# A nanobody against a bacterial GIY-YIG nuclease family protein

Target, a bacterial GIY-YIG nuclease family protein: MTPATPPEGLRRALAHAGLEAALPGPGDLDLLPGTAGAYALILNLEHGVRVDRPPSAAGTLPEGWYVYAGSARGPGGIRARLARHFRTEKRPHWHIDQLTCAPGVRLWGSPAPDIRECDLVAKMSRLESFRTALPGFGSSDCRTCKGHLLVWEAKAGPSAAVRGI

Starting nanobody, numbered sequentially along the chain: QVQLQESGGGLVQAGGSLRLSCAASAASFSINLMGWYRQAPGKERAAAAAATSLGLGLAADSVKGRFTISRDNAKNTVYLQMNSLKPEDTAVYYCAARVLGGGYYEYWGQGTQVTVSS

This is the structural model for those sequences.
Amino acid sequence: MTPATPPEGLRRALAHAGLEAALPGPGDLDLLPGTAGAYALILNLEHGVRVDRPPSAAGTLPEGWYVYAGSARGPGGIRARLARHFRTEKRPHWHIDQLTCAPGVRLWGSPAPDIRECDLVAKMSRLESFRTALPGFGSSDCRTCKGHLLVWEAKAGPSAAVRGI
Amino acid sequence: QVQLQESGGGLVQAGGSLRLSCAASAASFSINLMGWYRQAPGKERAAAAAATSLGLGLAADSVKGRFTISRDNAKNTVYLQMNSLKPEDTAVYYCAARVLGGGYYEYWGQGTQVTVSS
């Protein structure tokens, strides 16, 4: 049985946002930028995951494919941040750790150094195949986004189709 | 069933240049990432540079500014221009390709030796 990998429709949707789903697990960290910037996590949830922090964005995420947008501003930049997300044994710190540490979650990471986090979310949210998974999650400092965790839903038409067109 | 054919390695003096190429054949899928990994004597294999199918070039800090990766998607070929070579760049350089269609697959070349003399 082949392990789940990002479906073709998801990969095409990510490409429209400038994201590459083939970027890697932990073995390719040296390829990631060491500078500050935005990034995306692509997550496959094999099981439902309960999110209870922050309480304002609590809920149960069904199994499926998700994309989380974040920013890295600390030492080591995007590389260090994604490296930490790929570790499963870590002291919880960010709210996204509830997903990245959950059993049965597989991760991929994509740098997005040339776009701001909120703009990345806005770009993805205009596609028909993405919707907000948990309103308010990851977006406490954002005035325009519904949330920075999106769920991908397979569609019969082009996966990069824009809403309302 | 992707086969990778590497070329361009060899012996060069410090400060010199080499150009590696790697062609992927028999690919029935789009190749999502093509790149170069290197293994110096006594060390683990480490990423050097890679190019996405979207044209994003990525490089390890140790080679930024000296190595330039480029990719020709029509030919499924990646090129590594290696300038200002240092003895520390001495390694076996492996081409690698990643394909996400129909599953997750990694394909590796047999490697080409790059030796930089001082």

All structures and binding outcomes described here were computational predictions, and none was measured in the laboratory.

## Position 52 and the CDR3 loop

T52N, in CDR2, was predicted to destabilize the complex severely relative to the starting nanobody, which served as the first template. The threonine had packed against target E20, whereas the variant could not be placed reliably on the target. Asparagine lacks threonine's methyl group and branched shape, either of which may have mattered to the fit.

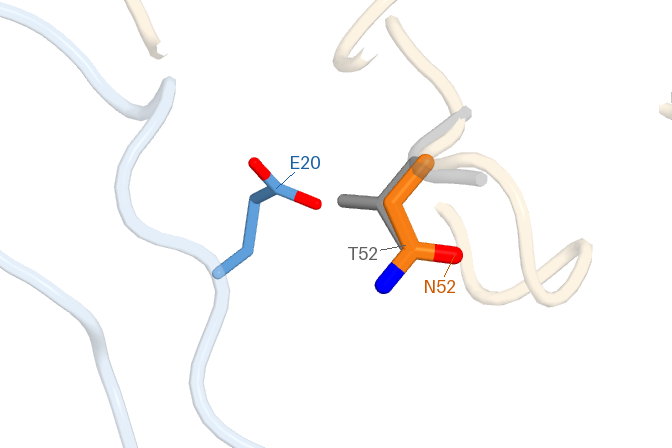
T52N beside target E20, overlaid on the template's pose, with the old side chain gray, the new one orange and target residues blue. Only one of the repeated predictions is pictured each time, with dashes for its possible hydrogen bonds; the description keeps to bonds found in a majority of the models.

A large predicted destabilization followed L100A/G103N in CDR3. Binder L100 had rested against target R11, A21 and A22, while G103 only grazed target T2 and T5. No dependable binding mode emerged. Shortening the leucine plausibly removed nonpolar packing, but the glycine substitution could also have been responsible.

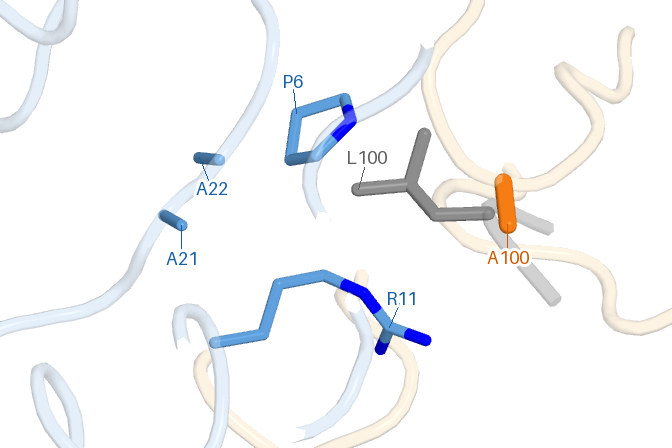
L100A with target P6, R11, A21 and A22.

G101W was predicted to destabilize the complex. The glycine had made only glancing contact with target R11, and the tryptophan's position remained uncertain. A broad, rigid ring may have been difficult to accommodate there.

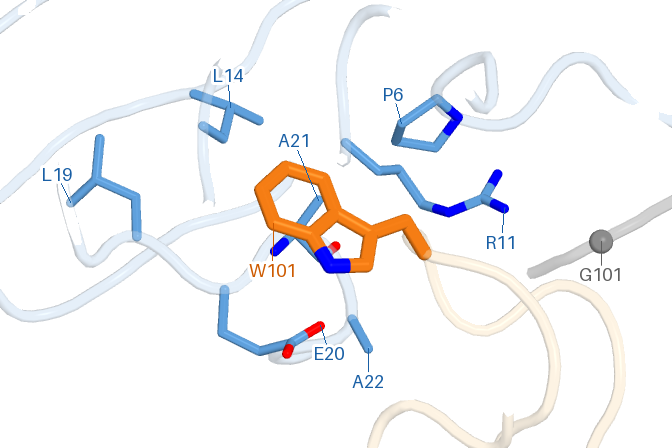
G101W overlaid on the template's pose, among target P6, R11, L14 and L19 to A22.

With G103D, the predicted stability of the complex fell sharply, and the variant had no well-defined pose. The glycine's faint contacts with target T2 and T5 offered little explanation. Since both variants that replaced it fared badly, the loop may have needed glycine's small size or backbone freedom.

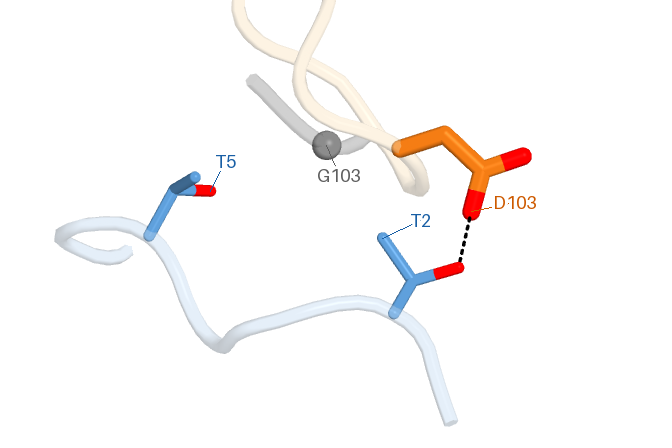
G103D near target T2 and T5.

## Polar residues facing target E20, A22 and D28

The CDR1 substitution N32Y was predicted to make the complex less stable. Asparagine had packed on target A22, but the model could not settle on a position for the tyrosine variant. The site possibly suited a compact polar group better than an aromatic ring.

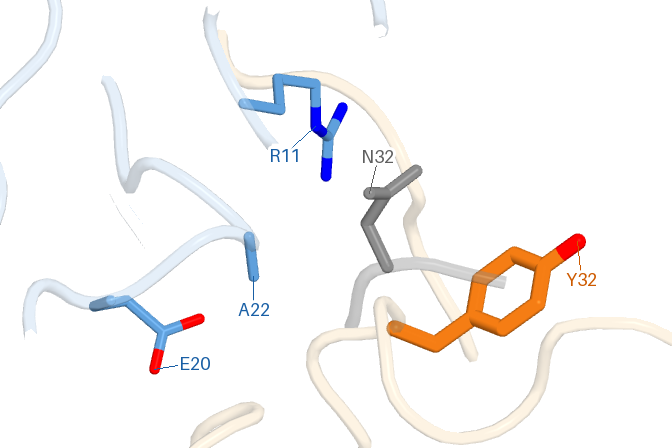
N32Y with target R11, E20 and A22.

S30E/R98T was predicted to be strongly destabilizing and left the binding geometry unresolved. S30, in CDR1, had no consistent contact with the target, whereas R98, in CDR3, had formed a salt bridge with target D28. Threonine is short and uncharged, so loss of that pairing was the likelier cause, although the substitutions were not separated.

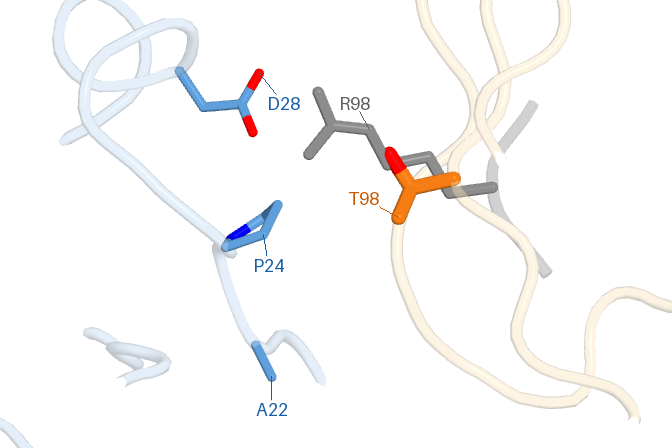
R98T with target A22, P24 and D28.

T52D was predicted to destabilize the complex greatly, and no trustworthy model showed what replaced the threonine's packing on target E20. Two neighboring carboxylates could have repelled each other. Neutral asparagine had also fared poorly, however, so loss of threonine's shape was the more general explanation.

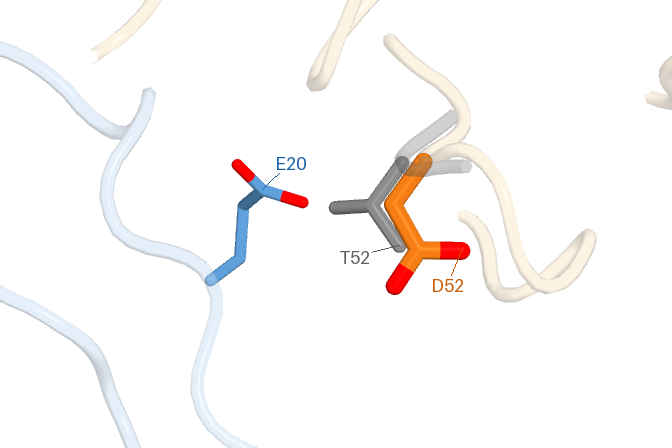
T52D beside target E20, overlaid on the template's pose.

## Position 54 and the charges of CDR3

L54V/G101R was predicted to stabilize the complex substantially, and this variant became the template. In CDR2, V54 kept the leucine's contact with target A15 and added one with target G18. R101, like the glycine before it, only brushed target R11. Elsewhere, binder L56 now packed on target P113 and binder R98 on target A22. These gains suggested a closer overall fit, but neither substitution could be credited alone.

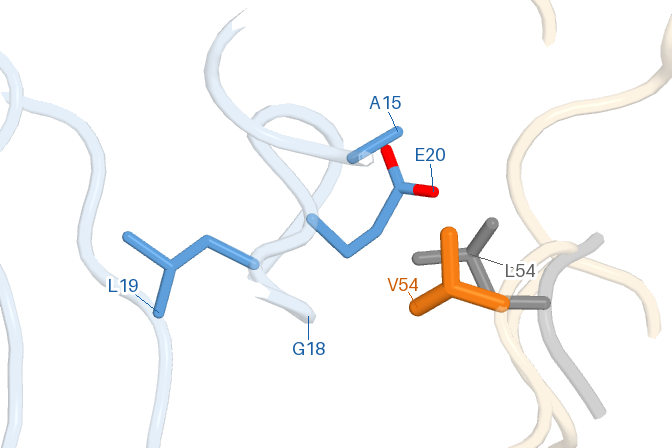
L54V with target A15, G18, L19 and E20.

For S53R/R98L/R101L, the prediction was a marked destabilization, with no credible pose. Binder S53 and R101 had lightly touched target E20 and R11, respectively. R98 had done much more, pairing with target D28, packing on target A22 and hydrogen bonding to that alanine's backbone. Leucine can supply neither polar interaction, which pointed again to a need for positive charge at 98, though the other substitutions may have contributed.

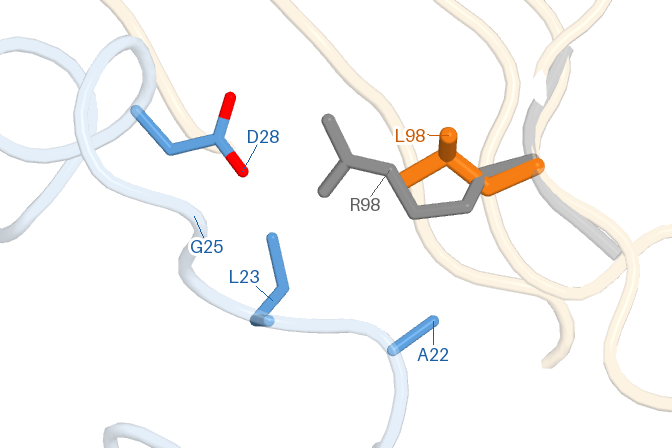
R98L with target A22, L23, G25 and D28.

V54L/R98K/G102N was predicted to stabilize the complex and was carried forward as the template. The restored L54 packed on target L19 and E20 as well as A15 and G18. K98 preserved the salt bridge to target D28 without the arginine's contacts to target A22, suggesting that charge was the essential feature. N102 grazed target T5, as the glycine had. Binder R101 gained a backbone hydrogen bond to target T5, while binder L56 lost its packing on target P113. The individual contributions remained unknown, but valine at 54 was evidently dispensable in this setting.

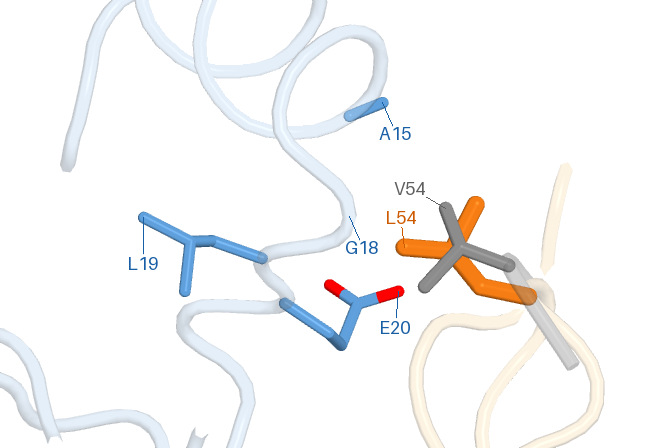
V54L with target A15, G18, L19 and E20.

## The flanks of CDR2 and CDR3

L56V, in CDR2, was predicted to cause a large loss of complex stability. The leucine had only skimmed target P111, and the shorter valine made no steady target contact. Binder N32 also lost its packing on target E20. So light a contact hardly explained the size of the effect, and branching close to the backbone may have disturbed the loop's shape.

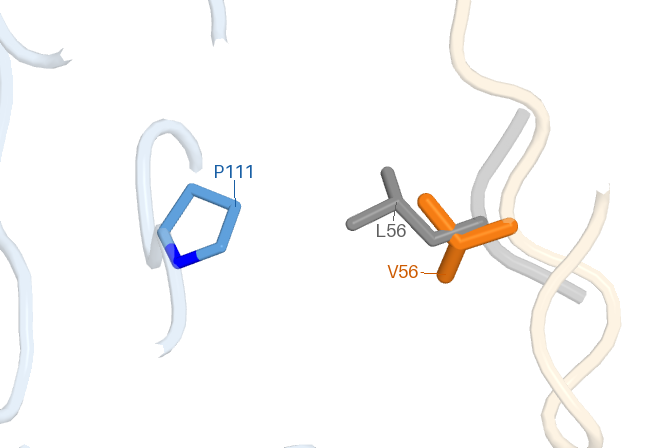
L56V near target P111.

L56T/L58Y was predicted to destabilize the complex heavily. Y58 retained the leucine's packing on target L31 and reached target P111, while T56 lost touch with the target. Packing was also lost between binder N32 and target E20, and between binder L54 and target L19. Threonine branches as valine does, so position 56 might have accounted for the result without any harm from the tyrosine.

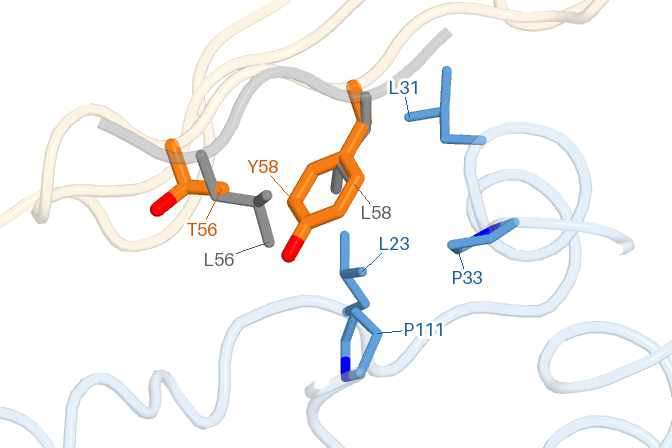
L56T/L58Y with target L23, L31, P33 and P111.

The CDR3 substitution Y104S brought a steep predicted destabilization. Both side chains made only marginal contact with target T5, but the variant lost binder R101's backbone hydrogen bond to that residue and binder N32's packing on target E20. The aromatic ring may therefore have supported the loop arrangement on which other contacts depended.

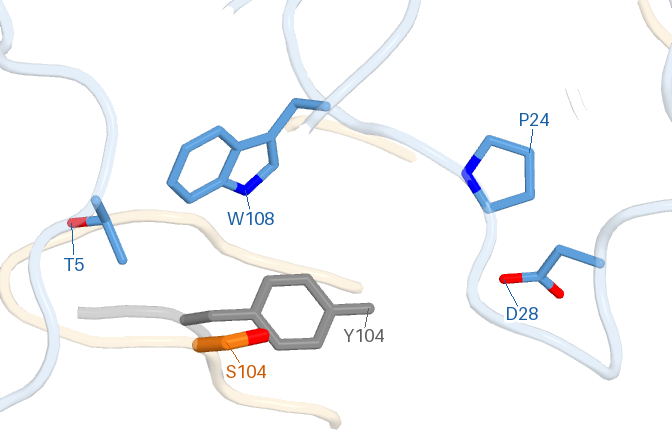
Y104S with target T5, P24, D28 and W108.

T52L/S53D/L56V was predicted to leave the complex far less stable, and its geometry could not be established. In the template, T52 packed on target E20, S53 hydrogen bonded to it, and L56 brushed target P111. Aspartate at 53 would have exchanged a hydrogen bond donor for a like charge beside the glutamate. Yet L56V had been damaging by itself, so the cost of the other substitutions was unclear.

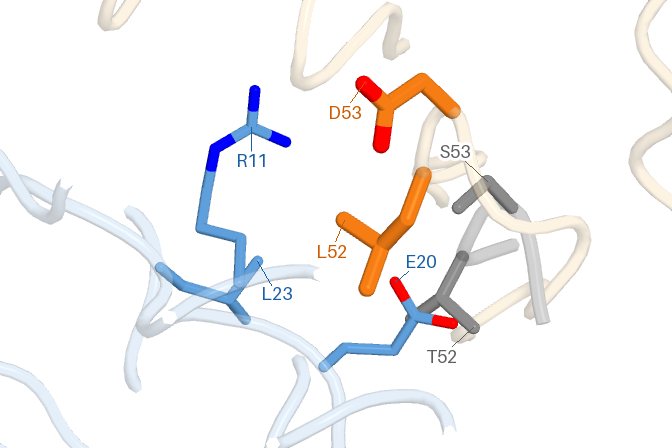
T52L/S53D with target R11, E20 and L23.

## CDR1 and its CDR2 neighbors

L33V, in CDR1, was predicted to stabilize the complex and became the template. Leucine had packed on target L23, and valine contacted both that residue and target A22. Binder T52 gained packing on target L23 and binder L58 on target P33, although binder L54 lost target L19. The smaller nonpolar side chain probably allowed its neighbors to settle closer to this hydrophobic patch.

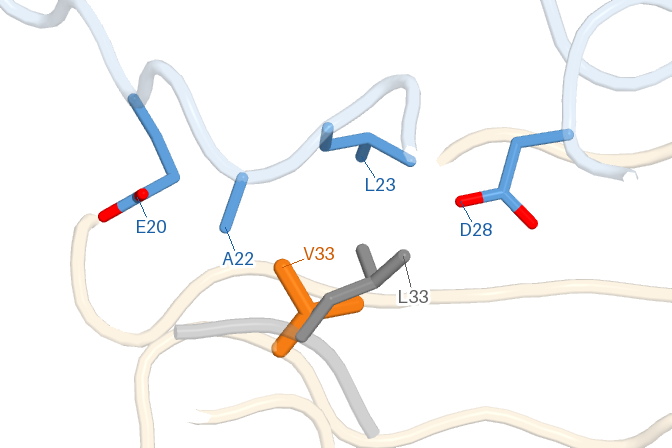
L33V with target E20, A22, L23 and D28.

N32L/L54I/L56V was predicted to destabilize the complex considerably and yielded no reliable pose. Binder N32 had hydrogen bonded to target E20 and packed on target E20 and A22. L54 had lain against target A15 and G18, and L56 had grazed target P111, P113 and D114. A leucine side chain at 32 could not donate a hydrogen bond, but the presence of L56V again prevented separate attribution.

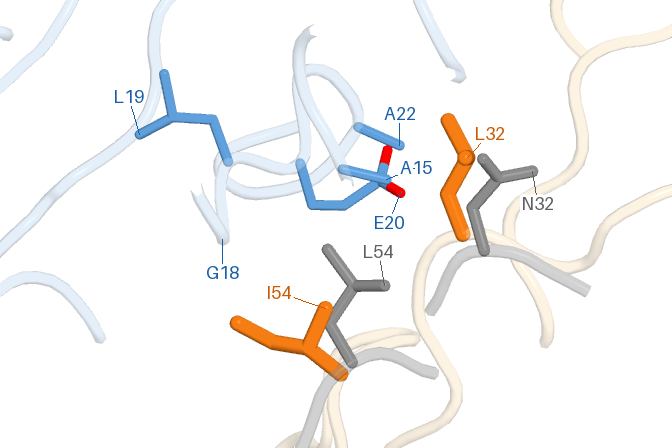
N32L/L54I overlaid on the template's pose, with target A15, G18, L19, E20 and A22.

## What the target asks of a binder

The best design carried L33V/R98K/G101R/G102N. It had a confidently modelled interface and was predicted to form a much more stable complex than the starting nanobody.

Final sequence: QVQLQESGGGLVQAGGSLRLSCAASAASFSINVMGWYRQAPGKERAAAAAATSLGLGLAADSVKGRFTISRDNAKNTVYLQMNSLKPEDTAVYYCAAKVLRNGYYEYWGQGTQVTVSS

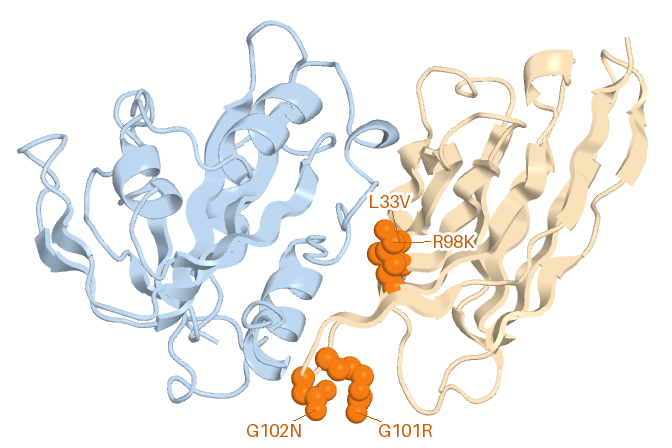
The final complex, with the target pale blue, the binder pale orange and side chains that differ from the start as orange spheres.

The predictions favored nonpolar packing across the target's loop from G18 to L23 and its nearby helices. Binder V33 met target A22 and L23, where valine did better than leucine. Binder L58 covered target L23, L31 and P33, and L54 lay on target A15 and G18, where valine was also accommodated. In CDR3, L100 packed among target T5, P6, R11, A21, A22 and W108, and Y104 rested on target P26 and W108.

Target D28 appeared to call for a lysine or arginine at binder position 98, and it also took a hydrogen bond from framework Y37. Target E20 was served by compact polar residues, with N32 hydrogen bonding and T52 packing. R101 formed backbone hydrogen bonds to target T5 and R11, although the value of its side chain was never isolated. Framework D61 paired with target R79, while binder K64 placed a like charge nearby; neither position was varied.

The predictions argued against asparagine or aspartate at 52, bulky aromatics at 32 or 101 and, less directly, loss of the positive charge at 98 or shortening of L100. They also favored keeping L56, G103 and Y104, each of which had seemed barely involved with the target yet was costly to replace.